Reading a minibinder's interface with a SKP1-like protein

The target is a SKP1-like protein from rosids: MSTTVPRKITLRTADNHEFEVDEAVAMELGTVKTFFDENPDATDEPIPLPNVSSKCLSTIIEYCKLHLSLRARGNDSSSAEEEGKVYDEEMIKTHDNESLIELILAVNYLNIKDMLDTLNQGVADRIKNKSVEYVRRFFGIENDYTPEEEAEIRAQYEWAFEGVDPDDD

The starting minibinder is: MAGFSEESKKLILKLLKEVAIGIEFAEKKGLKRMKALLVVIRPFLDRFENATEDDDPEELHEYFKFVLRVLSLFVGKRVKKQIQ

In silico complex, binder last:
């Protein structure tokens, strides 16, 4: 049976860095939890996370540790709720567009629902009033429409293209 | 879908289907950036589908305009070919 010391789980990132985390933190990572559900006699060998960089995993672990700690204080604590909101806002604010997208993909792979919801709203806030050209650059996706096709679509949905913010440089 | 016209409701349901297929396509083809976009967009469509009278109709309309701009001009040809 478990000792009084929490079990440690080792995770190996795509860039070959290893992280040791408490079992409670590891179980917040849905993909890791599924691995243990499917391998109940798993050894102490590192669990590979081929789609997750060490930078992203570090951020994810910090998020999970904080939110576990806040839940332990109780859901009705207004101080814990506010502390969580401030943390989430700072986490998003410190990521530029590229790093935020990378984090979303890692969190989606790891299947962390609450973190994904928070990050998706953060991206949405950055792009919701931007031009389609800005959004293409944000995600790095090529325009496969001709100018003529684009003009036809814009004419069809003219009301949807009103009032967009200017592109950033 | 409270607060949406019948035309908009049909469009929302069509876009939900297209985005679901688009995510599968992007995953199969390893198109990480397109997948990221669709993962970000899908919750807005879910919000429109589940909208109630308690939701702010002006806010939902602004998000609907955003989603339509992105999906109509950005994801169109390759994903729409998969559907057809």
């Amino acid at each position: 049976m478990s000792t009084t010391v929490p079990r440690k789980i080792t995770l190996r990132t795509a860039d070959n860095h290893e992280f040791e985390v408490d079992e409670a933190v590891a179980m917040e990572l849905g993909t890791v939890k599924t691995f243990f559900d499917e391998n109940p006699d798993a050894t102490d060998e590192p669990i590979p996370l081929p789609n997750v960089s060490s930078k992203c995993l570090s951020t994810i672990i910090e998020y999970c540790k904080l939110h576990l700690s806040l839940r332990a204080r109780g859901n009705d604590s207004s101080s814990a709720e506010e502390e969580g909101k401030v943390y989430d806002e700072e986490m998003i604010k410190t990521h530029d567009n590229e790093s935020l997208i990378e984090l979303i993909l890692a969190v989606n792979y790891l299947n962390i629902k609450d973190m994904l919801d928070t990050l998706n709203q953060g991206v949405a806030d950055r792009i919701k009033n931007k031009s389609v050209e800005y959004v293409r650059r944000f995600f790095g996706i090529e325009n496969d429409y001709t100018p003529e096709e684009e003009a036809e679509i814009r004419a069809q949905y003219e009301w949807a293209f009103e009032g967009v913010d200017p592109d950033d440089d | 879908m409270a607060g949406f016209s019948e035309e908009s409701k049909k469009l929302i349901l069509k876009l939900l289907k297209e985005v679901a297929i688009g995510i599968e396509f992007a995953e199969k083809k390893g198109l990480k950036r397109m997948k990221a976009l669709l993962v970000v967009i899908r919750p807005f469509l879910d919000r429109f589908e589940n909208a109630t009278e308690d939701d702010d109709p002006e806010e939902l309309h602004e998000y609907f305009k955003f989603v339509l701009r992105v999906l109509s001009l950005f994801v169109g040809k390759r994903v729409k070919k998969q559907i057809q």

All structures and binding effects described here are computed predictions; none has been measured.

Trial 1. What does the binder mutation Phe74Val do in helix 3?

Result: The design is predicted to bind far more tightly and becomes the parent, the design that is mutated next and used for comparison. Valine keeps the ring's contacts with target Val132, Val135 and Arg136 and adds Ile141. This largely nonpolar patch seems to suit a compact side chain better than an aromatic one.

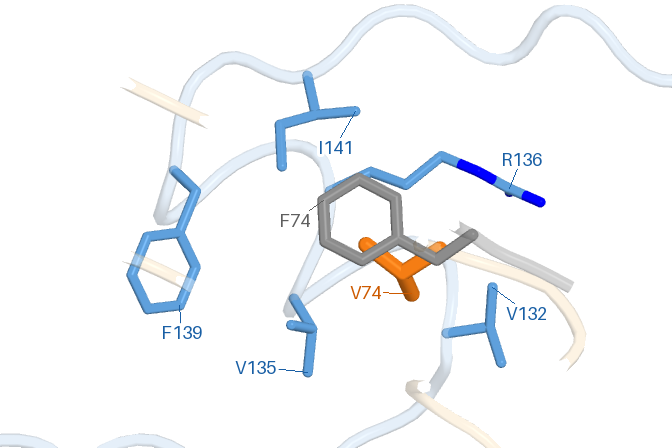
Phe74Val, with the old side chain gray, the new one orange, and target Val132, Val135, Arg136 and Ile141 blue. Dashes in these pictures mark polar contacts in a single prediction; the text goes by what most predictions agree on, which may be fewer bonds.

Trial 2. How do Arg69Lys and Leu73Glu fare together?

Result: Predicted binding is about the same, so the parent stays. Lys69 loses arginine's hydrogen bond to the backbone of target Ala160. Glu73 gives up part of leucine's packing and forms salt bridges with target Arg136 and Arg154, but lies near the like-charged Glu150. Gains and losses may cancel.

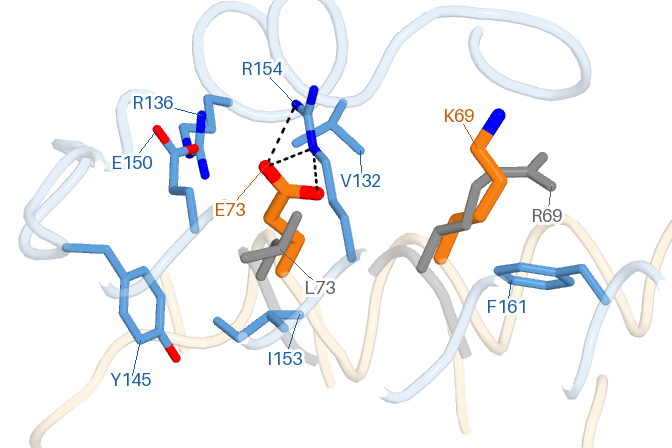
Leu73Glu and Arg69Lys among target Val132, Arg136, Glu150, Arg154 and Phe161.

Trial 3. What follows from Val74Tyr?

Result: This variant is predicted to bind far more weakly and is dropped. Tyrosine hydrogen-bonds to the backbone of target Val132 but loses Ile141, while binder Val75 and Lys80 lose hydrogen bonds to target Tyr145. The ring probably displaces the neighboring stretch of binder.

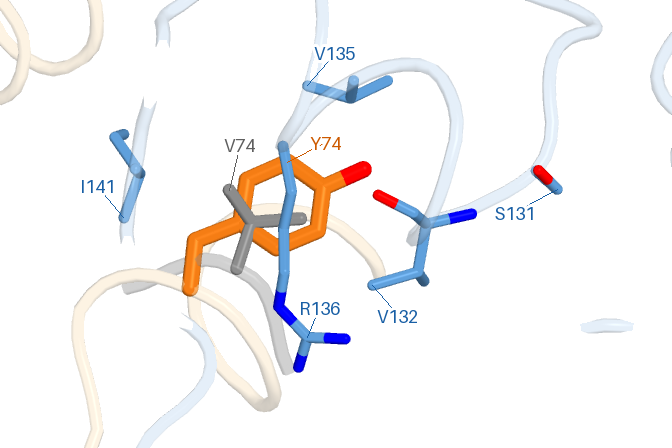
Val74Tyr beside target Val132, Val135, Arg136 and Ile141.

Trial 4. What if Ser72Phe accompanies Val74Tyr?

Result: The pair is predicted to bind far more weakly than the parent and is set aside. Phe72 keeps serine's contact with target Tyr157, adding packing on Ile153 and a backbone hydrogen bond to Tyr145. Tyr74 lacks valine's contacts with target Val132 and Arg136. Tyrosine alone is already costly, so phenylalanine's share is unclear.

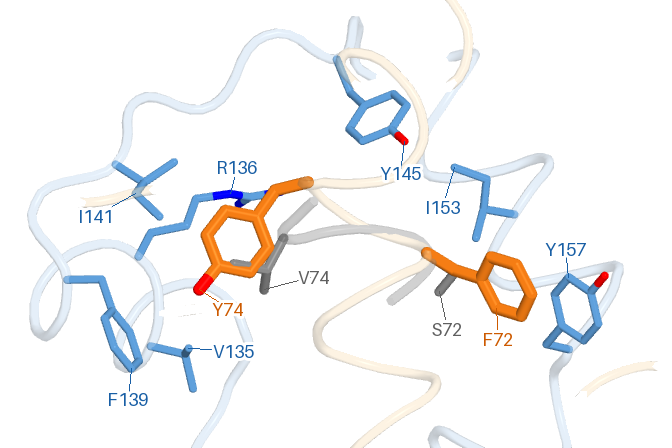
Val74Tyr and Ser72Phe with target Val135, Ile141, Tyr145, Ile153 and Tyr157.

Trial 5. How does helix 2 respond to Leu37Ser and Phe44Val?

Result: The design is predicted to bind more weakly, and neither mutation is kept. Binder Leu37 rests against target Phe139 and Ile141, whereas serine reaches only Phe139. Val44 merely grazes target Ala124, where phenylalanine packs. Lost nonpolar contact at either position could be responsible.

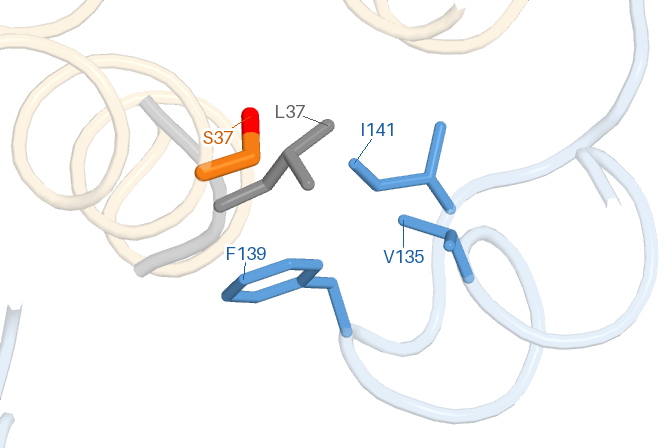
Leu37Ser near target Val135, Phe139 and Ile141.

Trial 6. What happens with Leu37Arg and Ser72Arg?

Result: The variant is predicted to bind far more weakly and is discarded. It cannot be placed reliably on the target, so its contacts are unknown. Long, charged side chains may fit poorly where the parent's Leu37 meets target Phe139 and Ile141, or where its Ser72 meets target Tyr157.

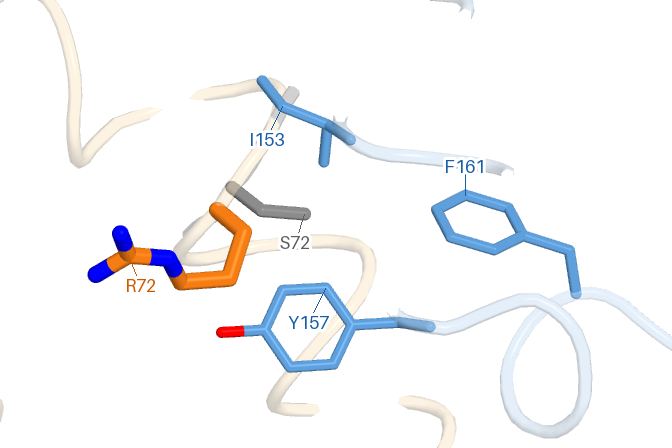
Ser72Arg with target Ile153, Tyr157 and Phe161.

Trial 7. What is the effect of Arg69Val in helix 3 and Arg78Val in helix 4?

Result: Computed binding hardly moves, and the parent stands. Val69 still lies against target Ala160 and Phe161, though the hydrogen bond to Ala160 and the contact with Val164 go. Binder position 78 only brushes target Asp144 either way. Neither arginine appears essential.

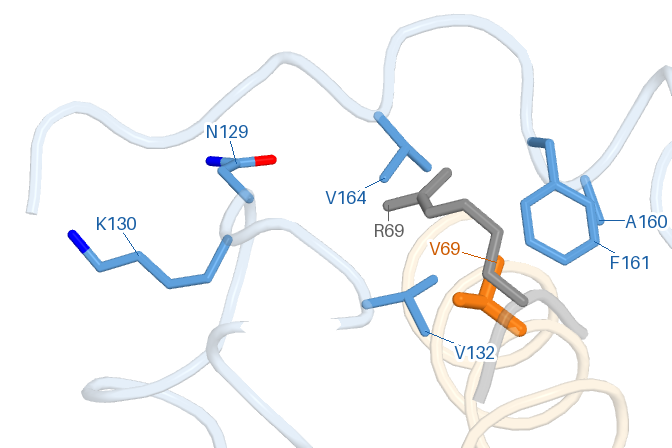
Arg69Val beside target Ala160, Phe161 and Val164.

Trial 8. Where do Arg69Phe and Ser72Asn lead?

Result: Together they give a design predicted to bind more weakly, which is not retained. Phe69 touches target Val132 and Phe161 but leaves Ala160 and Val164. Asn72 adds hydrogen bonds to target Tyr145 and Tyr157, while binder Val75 loses its own to Tyr145. Other replacements at 69 are tolerated, which casts suspicion on Asn72, though the ring could also be at fault.

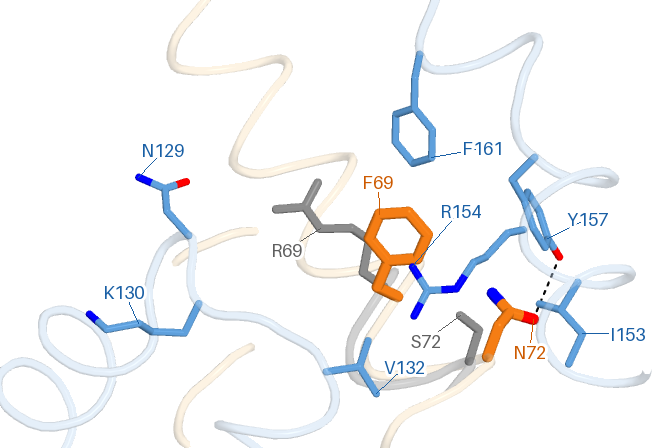
Arg69Phe and Ser72Asn amid target Val132, Tyr157 and Phe161.

Trial 9. How does a design with Leu37Tyr and Lys77Ile compare?

Result: It is predicted to bind far more weakly, so the parent remains. Tyr37 keeps leucine's partners and adds target Val135. Ile77 retains contact with target Tyr145 but loses lysine's hydrogen bonds to Asp144 and salt bridge with Glu149. Crowding at 37, lost polar contacts at 77, or both may explain the drop.

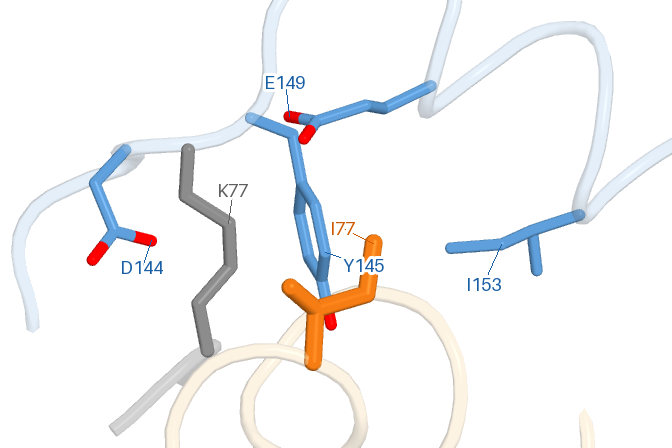
Lys77Ile next to target Asp144, Tyr145 and Glu149.

Trial 10. What does Phe44Tyr change?

Result: Predicted affinity is essentially unchanged, and phenylalanine stays. Both rings sit against target Ala124, and the added hydroxyl finds no evident partner.

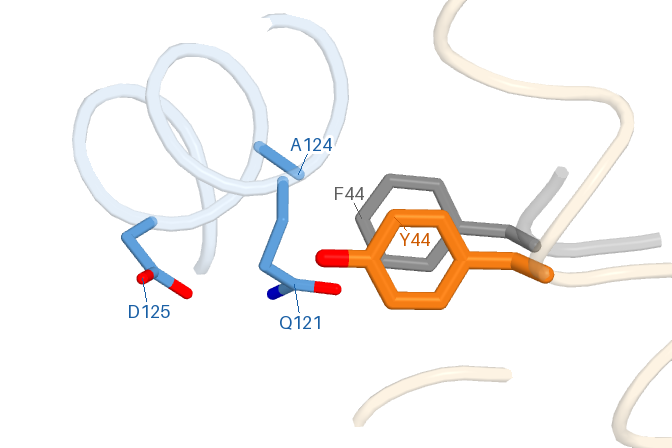
Phe44Tyr by target Gln121, Ala124 and Asp125.

Trial 11. What comes of Arg33Gly with Leu68Tyr?

Result: The variant is expected to bind about as tightly as the parent, which it does not replace. Glycine gives up the salt bridge with target Glu98 and most of the contact with Phe139. Tyr68, like leucine, lies against target Tyr157 and Trp159. The salt bridge seems dispensable, unless tyrosine masks its loss.

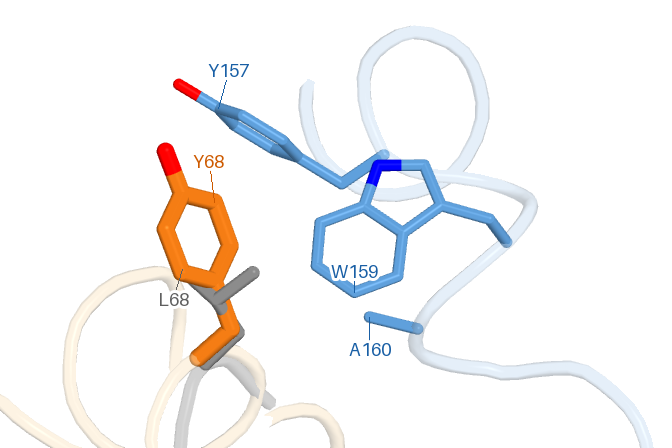
Leu68Tyr against target Tyr157, Trp159 and Ala160.

Trial 12. How do Pro43His and Leu68Val play out?

Result: The design is predicted to bind more tightly and becomes the parent, with both mutations. Proline scarcely reaches target Asn120, whereas histidine packs against Asp117, Asn120 and Gln121 and hydrogen-bonds to Gln121. Val68 keeps target Tyr157 and Trp159 and adds Ala160. Histidine plausibly suits its polar surroundings, and removing proline may steady helix 2, but neither mutation is tested alone.

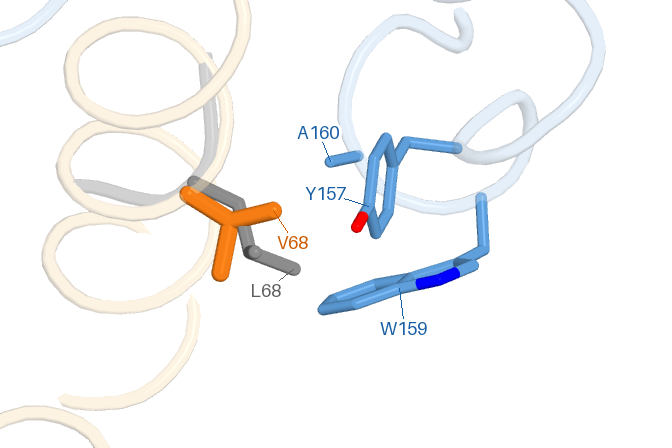
Leu68Val against target Tyr157, Trp159 and Ala160.

Trial 13. What does Val39Tyr do on this parent?

Result: Modelled binding stays level, and valine is retained. Tyrosine trades contact with target Leu116 for Ile104 and Asn108. It hydrogen-bonds to target Asn108 as binder Arg42 stops doing so, which suggests an even exchange.

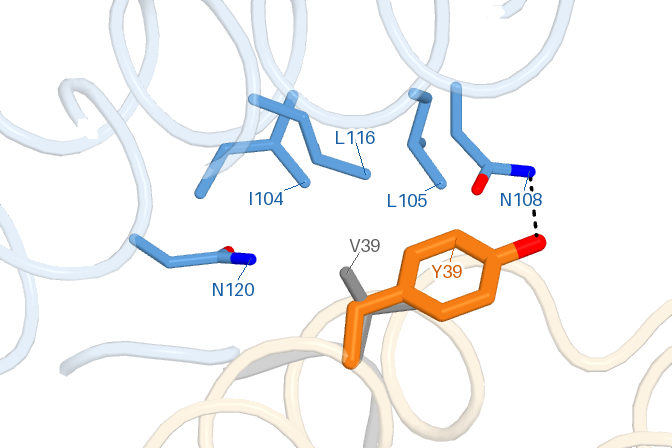
Val39Tyr among target Ile104, Asn108 and Leu116.

Trial 14. What about Arg42Lys and Lys77Met?

Result: There is little predicted difference, and the parent carries on. Lys42 loses the hydrogen bond to target Asn108. Met77 keeps target Tyr145 but forfeits the polar links to Asp144 and Glu149. Those links thus look expendable here, hinting that Tyr37 is the larger problem in trial 9, although both the parent and the replacement differ.

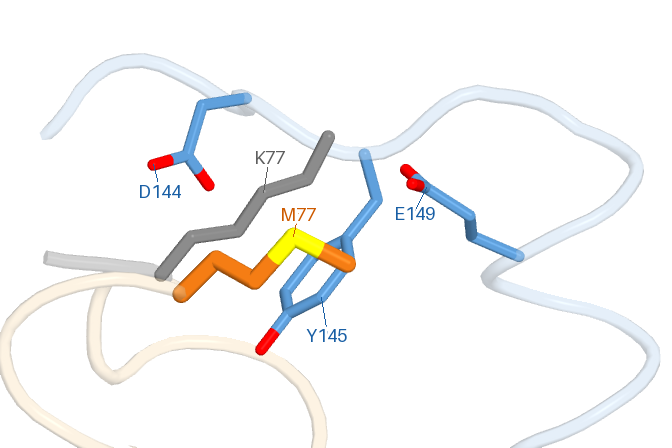
Lys77Met next to target Asp144, Tyr145 and Glu149.

Trial 15. What do Arg33Ser and Phe66Ser bring?

Result: Binding is predicted to be much the same, and neither is adopted. Ser33 replaces packing on target Phe139 with a hydrogen bond to its backbone. Ser66 makes no lasting contact, whereas phenylalanine meets target Ile127, Lys128 and Val135. The contacts do not explain why this loss costs so little.

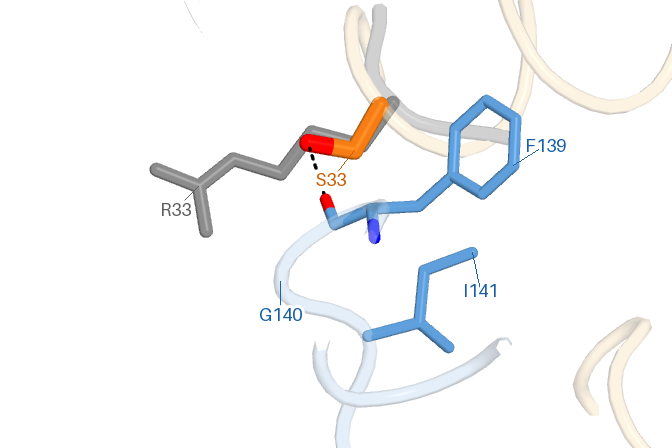
Arg33Ser near target Phe139, Gly140 and Ile141.

Trial 16. How does helix 3 take Phe66Met and Val70Asn?

Result: This variant is predicted to bind more tightly, and both mutations are kept. Met66 holds on to target Ile127 and Lys128 and exchanges Val135 for Ala124. Asn70 touches target Val135, as valine does. Nearby, binder Arg69 gains a hydrogen bond to the backbone of target Lys128, and binder Val74 meets target Ile141. Flexible methionine may let the helix settle, but the two mutations' effects cannot be separated.

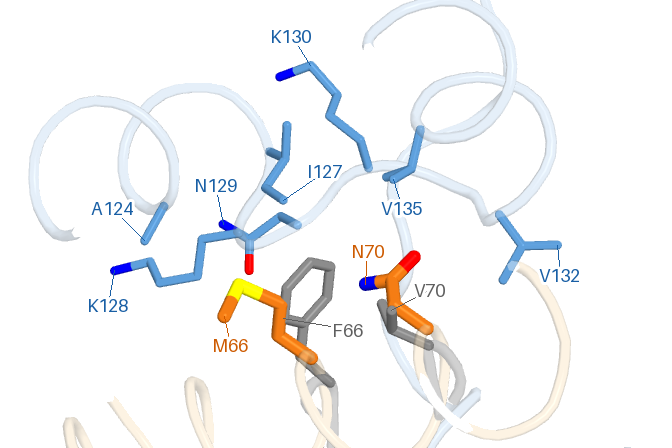
Phe66Met and Val70Asn with target Ala124, Ile127, Lys128 and Val135.

The best design of the series carries Pro43His, Phe66Met, Leu68Val, Val70Asn and Phe74Val. It is predicted to bind far more tightly than the start, with a confidently modelled interface.

Its sequence is: MAGFSEESKKLILKLLKEVAIGIEFAEKKGLKRMKALLVVIRHFLDRFENATEDDDPEELHEYFKMVVRNLSLVVGKRVKKQIQ

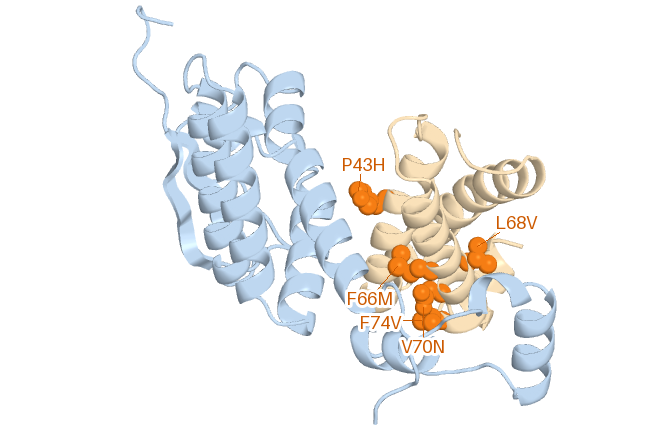
The final complex, with the target pale blue, the binder pale orange and the side chains that differ from the start as orange spheres.

For this target, the predictions favor a mostly nonpolar face on binder helices 2 and 3, with side chains sized to fit. The clearest preference is for compact valine at 74, against target Val132, Val135 and Ile141. They also favor keeping Leu37 against target Phe139 and Ile141, and small Ser72 beside target Tyr157. Every variant altering either is predicted to bind more weakly, though each carries a second mutation. Binder Leu73 packs broadly around target Ile153 and Phe161, yet glutamate is tolerated there alongside Lys69.

Two further preferences are supported only as pairs. One is polar histidine at 43, facing target Asp117 and Asn120, with valine at 68 on target Tyr157 and Trp159. The other is flexible methionine at 66, by target Ile127, with asparagine at 70 on target Val135. Binder positions 33, 39, 42, 69, 77 and 78 each accept some substitution, and 44 accepts either phenylalanine or tyrosine.

The predictions argue against aromatic rings at 74 and, less certainly, against larger residues at 72 or small polar, charged or aromatic ones at 37. They also discourage adding a hydrogen bond or salt bridge at the expense of existing packing.